# Changing a minibinder against a DUF222 domain-containing protein

The target is a DUF222 domain-containing protein, possibly a single domain of it: MDLDRITNPLRLAKGPHQPGTGTGCAMNVISYINGDARITDYPACSARPLAAFVQSCNDLLAGPGGYLTPENSIIALDLGWQTVGTAGVSSRVVHAWVAELLTSPTWGVVQYARITTVKAISDIAELHRRVSRGTMPTLASWHNARDIAIGEASTLVPASNPAGFHALQAAHQSAELIEGRRQASMDDVTGSALRAHMLGTGIDSPSRYALVTSEAIQSWRRLAGLPQAARASRNQPAGGALARTDRHLARTSA

The starting binder is: ETKEEREAKDNLENLRAMLKILQARKAAGDYSERTLALIEYTQQQIEAAKANLARLREERRRRQ

Computed backbone of the complex, before any changes:
Amino acid sequence: MDLDRITNPLRLAKGPHQPGTGTGCAMNVISYINGDARITDYPACSARPLAAFVQSCNDLLAGPGGYLTPENSIIALDLGWQTVGTAGVSSRVVHAWVAELLTSPTWGVVQYARITTVKAISDIAELHRRVSRGTMPTLASWHNARDIAIGEASTLVPASNPAGFHALQAAHQSAELIEGRRQASMDDVTGSALRAHMLGTGIDSPSRYALVTSEAIQSWRRLAGLPQAARASRNQPAGGALARTDRHLARTSA
Amino acid sequence: ETKEEREAKDNLENLRAMLKILQARKAAGDYSERTLALIEYTQQQIEAAKANLARLREERRRRQ
């Protein structure tokens, strides 16, 4: 039992958060509803990359005082809810999702790249797609694609295209995932993609950023074969839904 | 009134506004598990926020 949940109400705010401070982000709420033994902004039921997307969106939606409005709190919570049950997918699903993160026509970071750098990002995305289909590209192929993207990032003046710089960074960091070395991790790839989206869209359009977050979650769910986000339904039994406990969320983890 | 009390009142007001929006969604036909779970969570948080505010007010009275 978590007495802090009972006596210290959680207000949605810009992160990061410590347990028991009376503030948290939407993902802390999902952790609470999931019944985690320790409330964190990485709930056990949610894939870490998707939690990071929701955390970033939550922080963008916070106002100048660092708190979310009621409307923005619900947007962030709706997104956080969509991540429930996304943990524990296969590595093939993760590779397929990384290919989407790089080159999806609706939310891929390639949208921020100059035309001359699109190929470097797309070539790395294709290596990930091959893994998702059961073919492991050679280490030399990964290194060559990575080095091309690093080279293009190195010649770019970041101030001239900051979003494109981070799109290239997400791409070449993702090419290192296969090695098991600690130079780049899935957290790094996700962080670079989020920086690209923040710089390319989020600063000017928080609503577009929320759509990117939703697209990223739905891409993951589709690739993992998970149910789509619950649709609005007037036919659901009212008593059944109202009688459910928060523990049902924990039982739906993959 | 202390700073902590003002913040607790603002939080309670925020939670009540959230509940109003969620209940309007439900009244418009959204009976999704998400909406119902968020209503329940928000109601629990409102009760915790009321208790927290009452505690802060009692602590101020004891110091006076």

All structures and effects described here come from comparing computer predictions of the complex, and none is measured.

1. Asp10, in the binder's first helix, only grazes the target's Arg11. What would you expect if D10W were applied to the starting design, which serves as the reference until a mutant beats it? Expect weaker binding, so the reference stays. Trp10 finds no stable partner on the target. The likely cost is that a negative charge near an arginine gives way to a large ring with nowhere to bury itself.

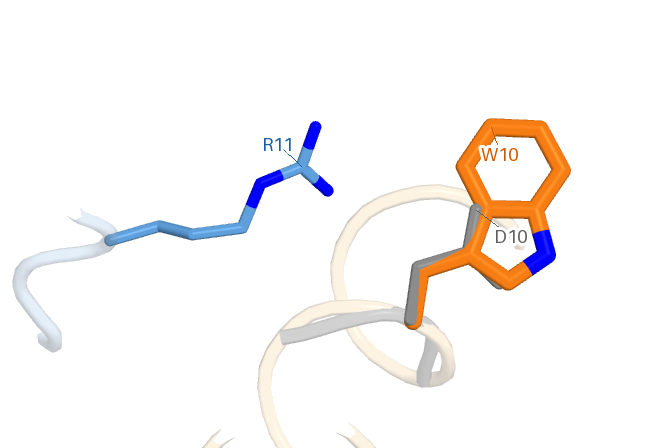
D10W beside the target's Arg11, with the old side chain in gray, the new one in orange and the target in blue. Throughout, dashed lines are the polar contacts of just the one model drawn; the text follows the consensus of the predictions, so the two can differ.

2. Asn52, in the binder's second helix, rests against the target's Pro9. Would you expect N52D to loosen the binder's hold on the target? No, the predicted hold is about the same, and the change is not kept. Asp52 still rests on Pro9, while elsewhere the binder's Arg34 gains a hydrogen bond to the backbone of the target's Ala230. Asparagine and aspartate are close in shape, which probably matters more than charge against a proline ring.

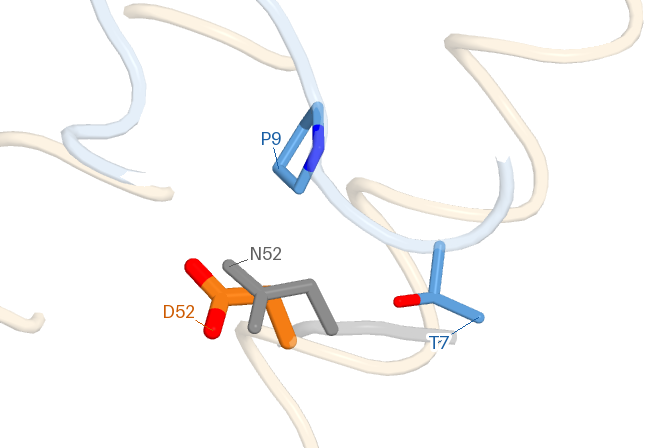
N52D with the target's Thr7 and Pro9.

3. Ala28, in the binder's first helix, has no consistent contact with the target. Assuming the A28D mutant were built, would it be expected to bind better than the reference? Probably not; the two are predicted to be even, and alanine stays. Asp28 makes no consistent contact either, so the added charge presumably lies too far from the target to matter.

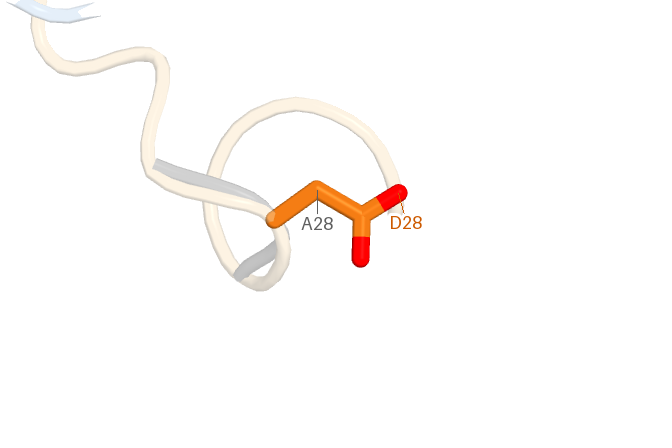
A28D, with the old binder laid onto the new pose and no target residue near enough to draw.

4. Met18, in the binder's first helix, nestles against Pro70, Ser73 and Ile74 on a target helix. Would M18K tighten or loosen the predicted grip? Loosen it greatly, in the prediction, and the mutant is dropped. It cannot be placed on the target with confidence, so there are no new contacts to read. Lysine is long and flexible like methionine, but its charged tip would probably be costly to bury against this largely nonpolar patch.

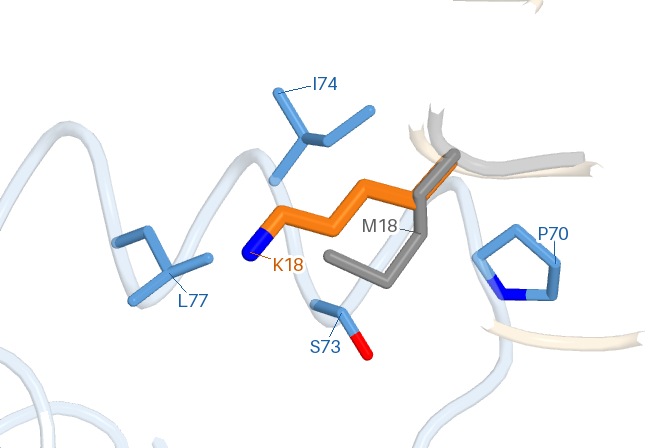
M18K laid onto the reference pose, with the target's Pro70, Ser73, Ile74 and Leu77.

5. Glu7, in the binder's first helix, brushes the target's Arg11, while Asp30, in the loop between the binder's helices, has no steady partner. What would you expect from E7A/D30Y? Expect much weaker binding; neither change is carried forward. No reliable arrangement of the complex emerges. Losing an acid near Arg11 might hurt, as might putting a bulky ring in the loop, but the two effects cannot be separated here.

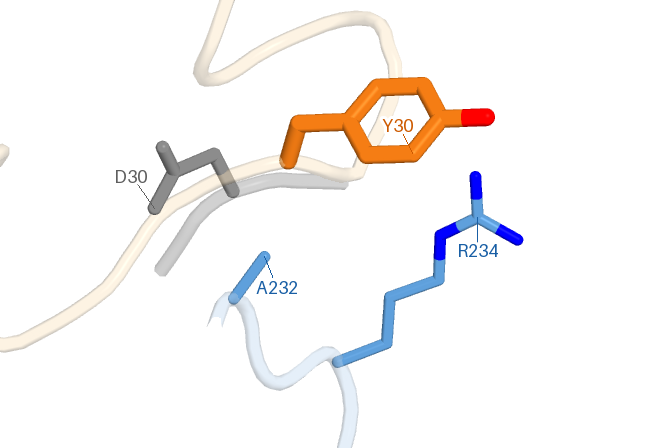
D30Y laid onto the reference pose, with the target's Ala232 and Arg234.

6. Tyr41, in the binder's second helix, lies against the target's Val29, Tyr32 and Ile33. Would you expect Y41E to loosen the binder's hold? Yes, the modelled hold loosens sharply, and tyrosine stays. The prediction no longer settles on where the binder sits. These target residues offer a hydrophobic surface suited to an aromatic ring, and glutamate probably both covers it poorly and brings a charge that prefers water.

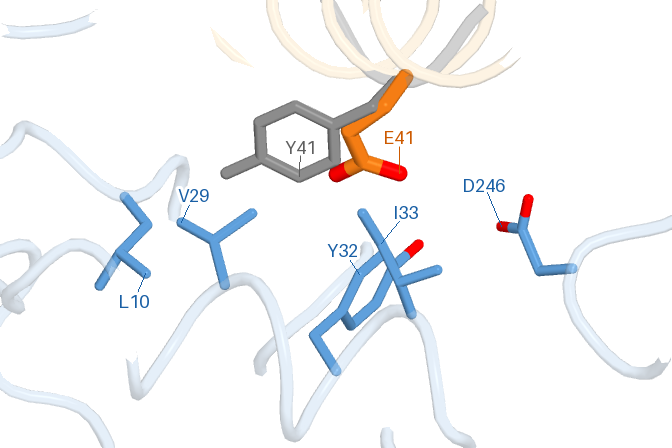
Y41E laid onto the reference pose, with the target's Leu10, Val29, Tyr32, Ile33 and Asp246.

7. The binder's loop residue Asp30 makes no lasting contact with the target. If the D30E mutant were built, would you predict it to beat the reference? Probably not; its computed binding falls short, and it is set aside. Glu30 carries the same charge on a longer side chain and also lacks a lasting contact. The contacts do not explain the loss.

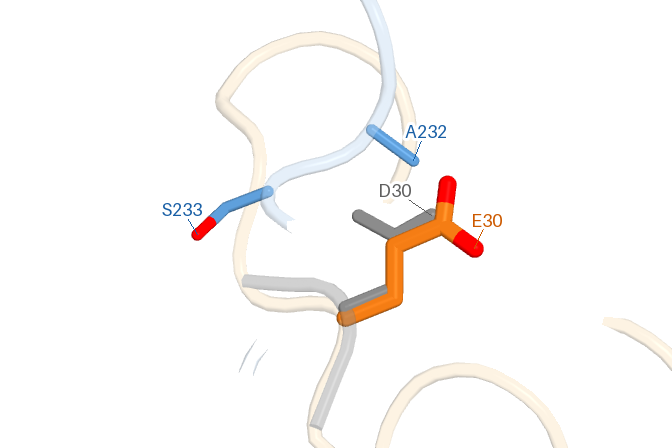
D30E with the target's Ala232 and Ser233.

8. In the binder's first helix, Met18 sits against the target's Pro70, Ser73 and Ile74, and Arg25 forms a salt bridge with the target's Asp78. Would M18P/R25F tighten or loosen the modelled grip? It is predicted to loosen it severely, so the reference stands. The mutant's position on the target is too uncertain to interpret. Proline tends to break a helix and cannot fill methionine's space, while phenylalanine cannot form a salt bridge. Either change, or both, could be responsible.

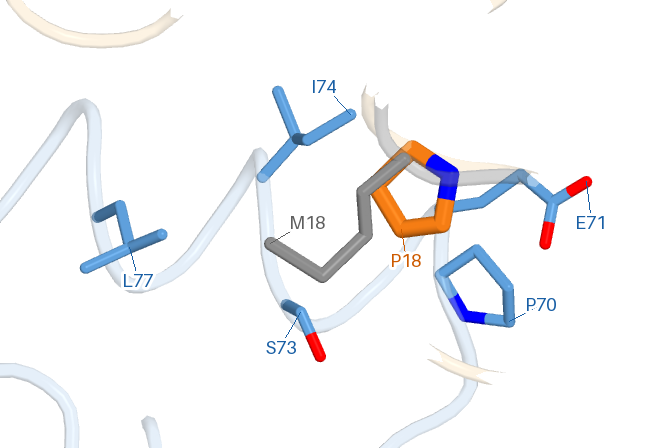
M18P laid onto the reference pose, with the target's Pro70, Glu71, Ser73, Ile74 and Leu77.

9. Ile21, in the binder's first helix, touches the target's Pro70, Glu71 and Ile74. What would you expect if I21V were applied? Expect weaker binding, which leaves isoleucine in place. Val21 keeps the contact with Ile74 but loses Pro70 and Glu71. Valine is also branched and nonpolar, only a carbon smaller, so the loss suggests that this position needs reach as well as hydrophobicity.

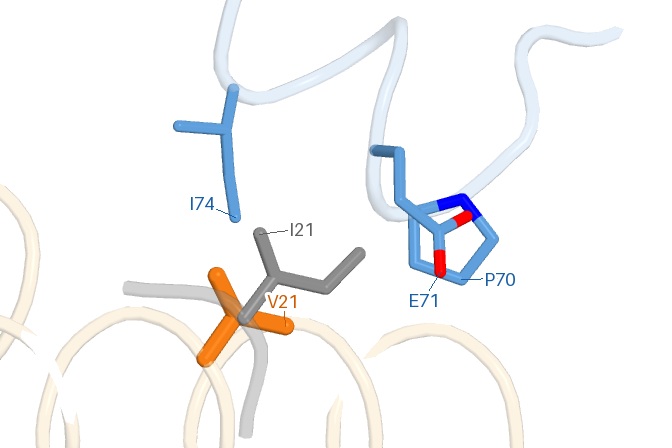
I21V with the target's Pro70, Glu71 and Ile74.

10. Tyr31, in the binder's loop, leans on the target's Gln236 and hydrogen-bonds to it through its own backbone. Would you expect Y31R to loosen the hold? No, the computed hold is essentially unchanged, and the change is not adopted. Arg31 finds no regular partner, and the binder shifts on the target. Since the Gln236 contacts disappear at no evident cost, they probably contribute little.

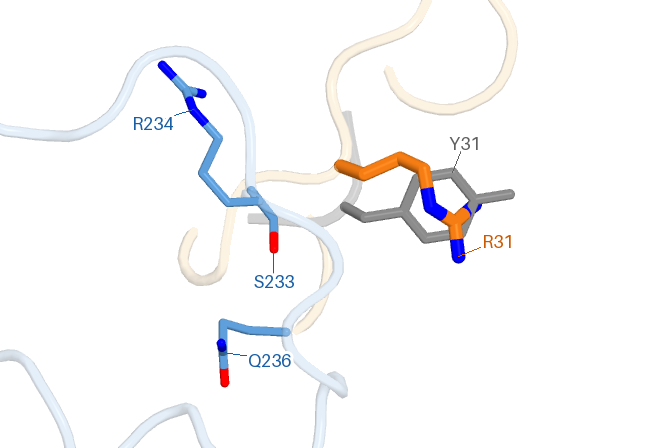
Y31R with the target's Ser233, Arg234 and Gln236.

11. Asn11, in the binder's first helix, presses against Arg11 in a target loop. Assuming the N11S mutant were built, would it be expected to outdo the reference? Most likely, yes; it is predicted to bind better and becomes the new reference. Ser11 only skims the target's Leu10 and Arg11, and the binder changes position. The binder's Tyr41 gains a hydrogen bond to the target backbone at Pro9, while the binder's Gln45 loses its bond to that backbone at Leu10. The smaller side chain may let the binder settle more comfortably against this loop.

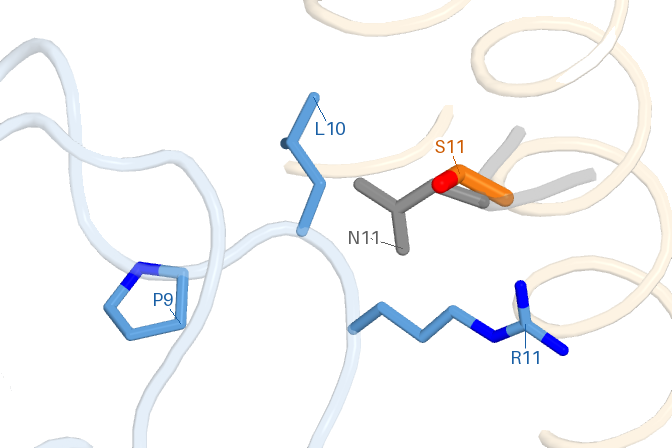
N11S with the target's Pro9, Leu10 and Arg11.

12. In the reference, now carrying N11S, Met18 still meets the target's Pro70, Ser73 and Ile74. Would M18A tighten or loosen the predicted grip? Loosen it, by a wide computed margin, so methionine stays. Ala18 hardly reaches Pro70 and Ile74, and the binder shifts. Alanine suits a helix and adds no charge, which points to lost nonpolar packing as the cause. That loss may also contribute to the results with lysine and proline.

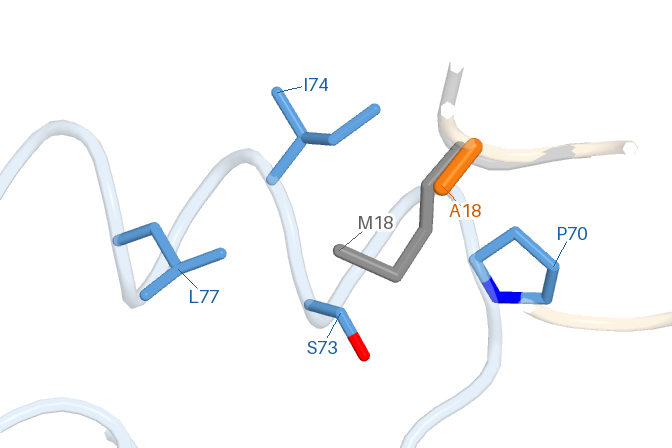
M18A with the target's Pro70, Ser73, Ile74 and Leu77.

13. The binder's loop residue Tyr31 now only brushes the target's Ala232 and Gln236. What would you expect of Y31I? Expect roughly unchanged binding, with the reference staying as it is. The binder shifts, and Ile31 makes just a glancing contact with the target's Ser253. As arginine is also tolerated here, this side chain seems to carry little of the interface.

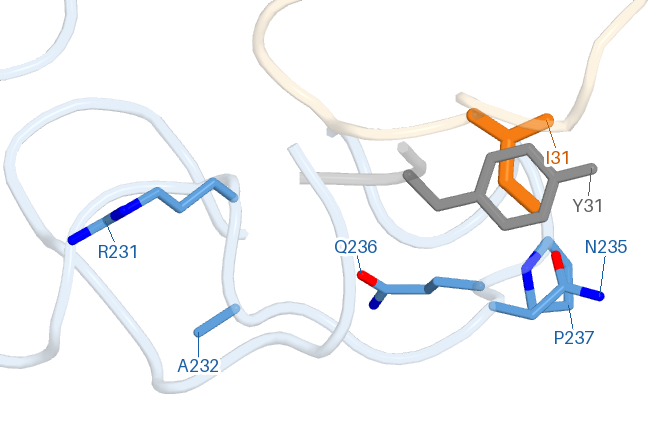
Y31I with the target's Arg231, Ala232, Asn235, Gln236 and Pro237.

14. Gln44, in the binder's second helix, lightly touches the target's Tyr32. Would you expect Q44L to loosen the binder's hold? No, the predicted hold tightens, and Q44L joins N11S in the reference. Leu44 settles against the target's Leu249. A polar side chain with little to do gives way to a hydrophobic contact, which plausibly accounts for the gain, and leucine is also well suited to a helix.

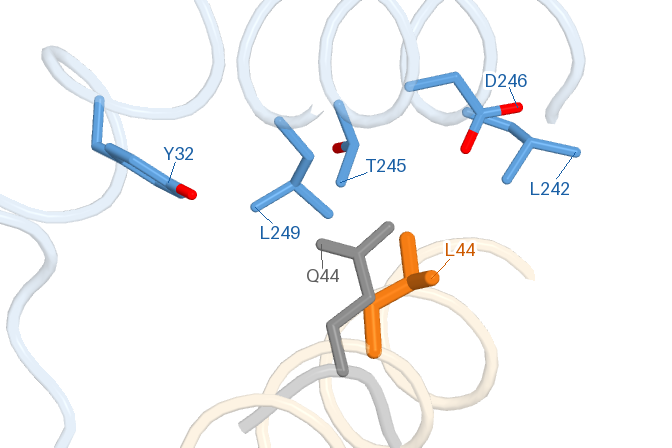
Q44L with the target's Tyr32, Leu242, Thr245, Asp246 and Leu249.

15. The binder's loop residue Asp30 now grazes the target's Ala232. Arg34, in the binder's second helix, lies against the target's Asp78 and Trp81, forming a salt bridge with Asp78 and a hydrogen bond to the target backbone at Ala229. If D30A/R34I were built, would you predict it to beat the reference? Most likely, yes; modelled binding improves, and both changes are kept. Ala30 has no steady contact, while Ile34 fits against the target's Asp78, Trp81 and Gln82. The binder's Leu38 now reaches Asp78 and its Tyr41 reaches Trp81, although its Arg25 also loses a salt bridge with Asp78. Closer packing around Trp81 may outweigh the lost charge pairs, but neither change is tried alone, so neither can take the credit.

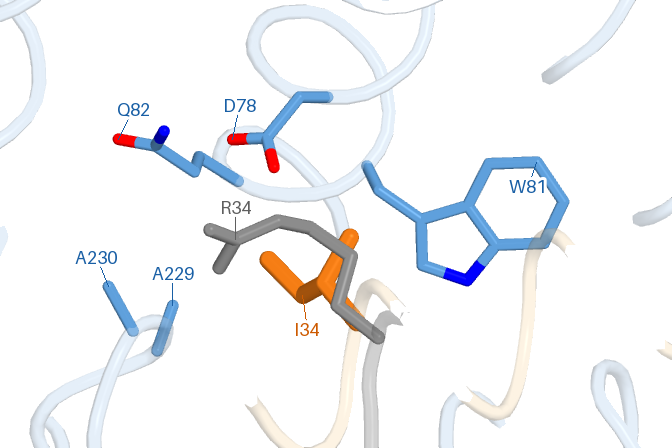
R34I with the target's Asp78, Trp81, Gln82, Ala229 and Ala230.

The best design overall is N11S/D30A/R34I/Q44L, which has a confidently modelled interface and is predicted to bind far better than the start. Its sequence is: ETKEEREAKDSLENLRAMLKILQARKAAGAYSEITLALIEYTQLQIEAAKANLARLREERRRRQ

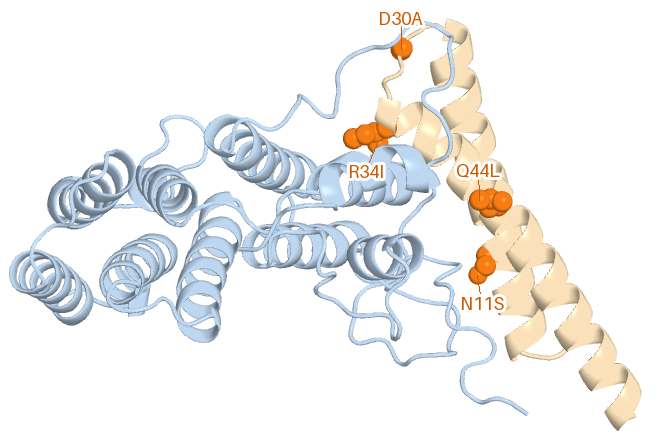
The whole final complex, with the target in pale blue, the binder in pale orange and the side chains that differ from the start as orange spheres.

Against this target, the predictions favor nonpolar side chains large enough to cover its helical surface. On the binder's first helix, Met18 and Ile21 carry the contact with the target's Pro70 and Ile74, flanked by the binder's Asn14, Ala17 and Leu22. On the second helix, the aromatic Tyr41 covers the target's Val29, Ile33 and Trp81, and the binder's Ile34, Ala37 and Leu38 gather around that same tryptophan.

Around this core, the predictions favor a small serine at binder position 11 and a leucine at 44, although the leucine's contact with the target's Leu249 is not a clear feature of the final complex. Alanine at 30 and isoleucine at 34 are favored as a pair, and with them the salt bridges to the target's Asp78 appear dispensable. In the final model, the binder's Glu40 forms a salt bridge with the target's Arg244, and its Gln45 hydrogen-bonds to the target's Asn8 and the backbone of Pro9, but no mutant changes either residue. Binder positions 28, 31 and 52 tolerate the changes tried.

The predictions argue against shortening the binder's Met18 or Ile21, putting a charged residue in place of Met18 or Tyr41, replacing Asp10 with tryptophan, and lengthening Asp30 to glutamate. They also strongly disfavor the pairs E7A/D30Y and M18P/R25F, without showing how the harm divides within either.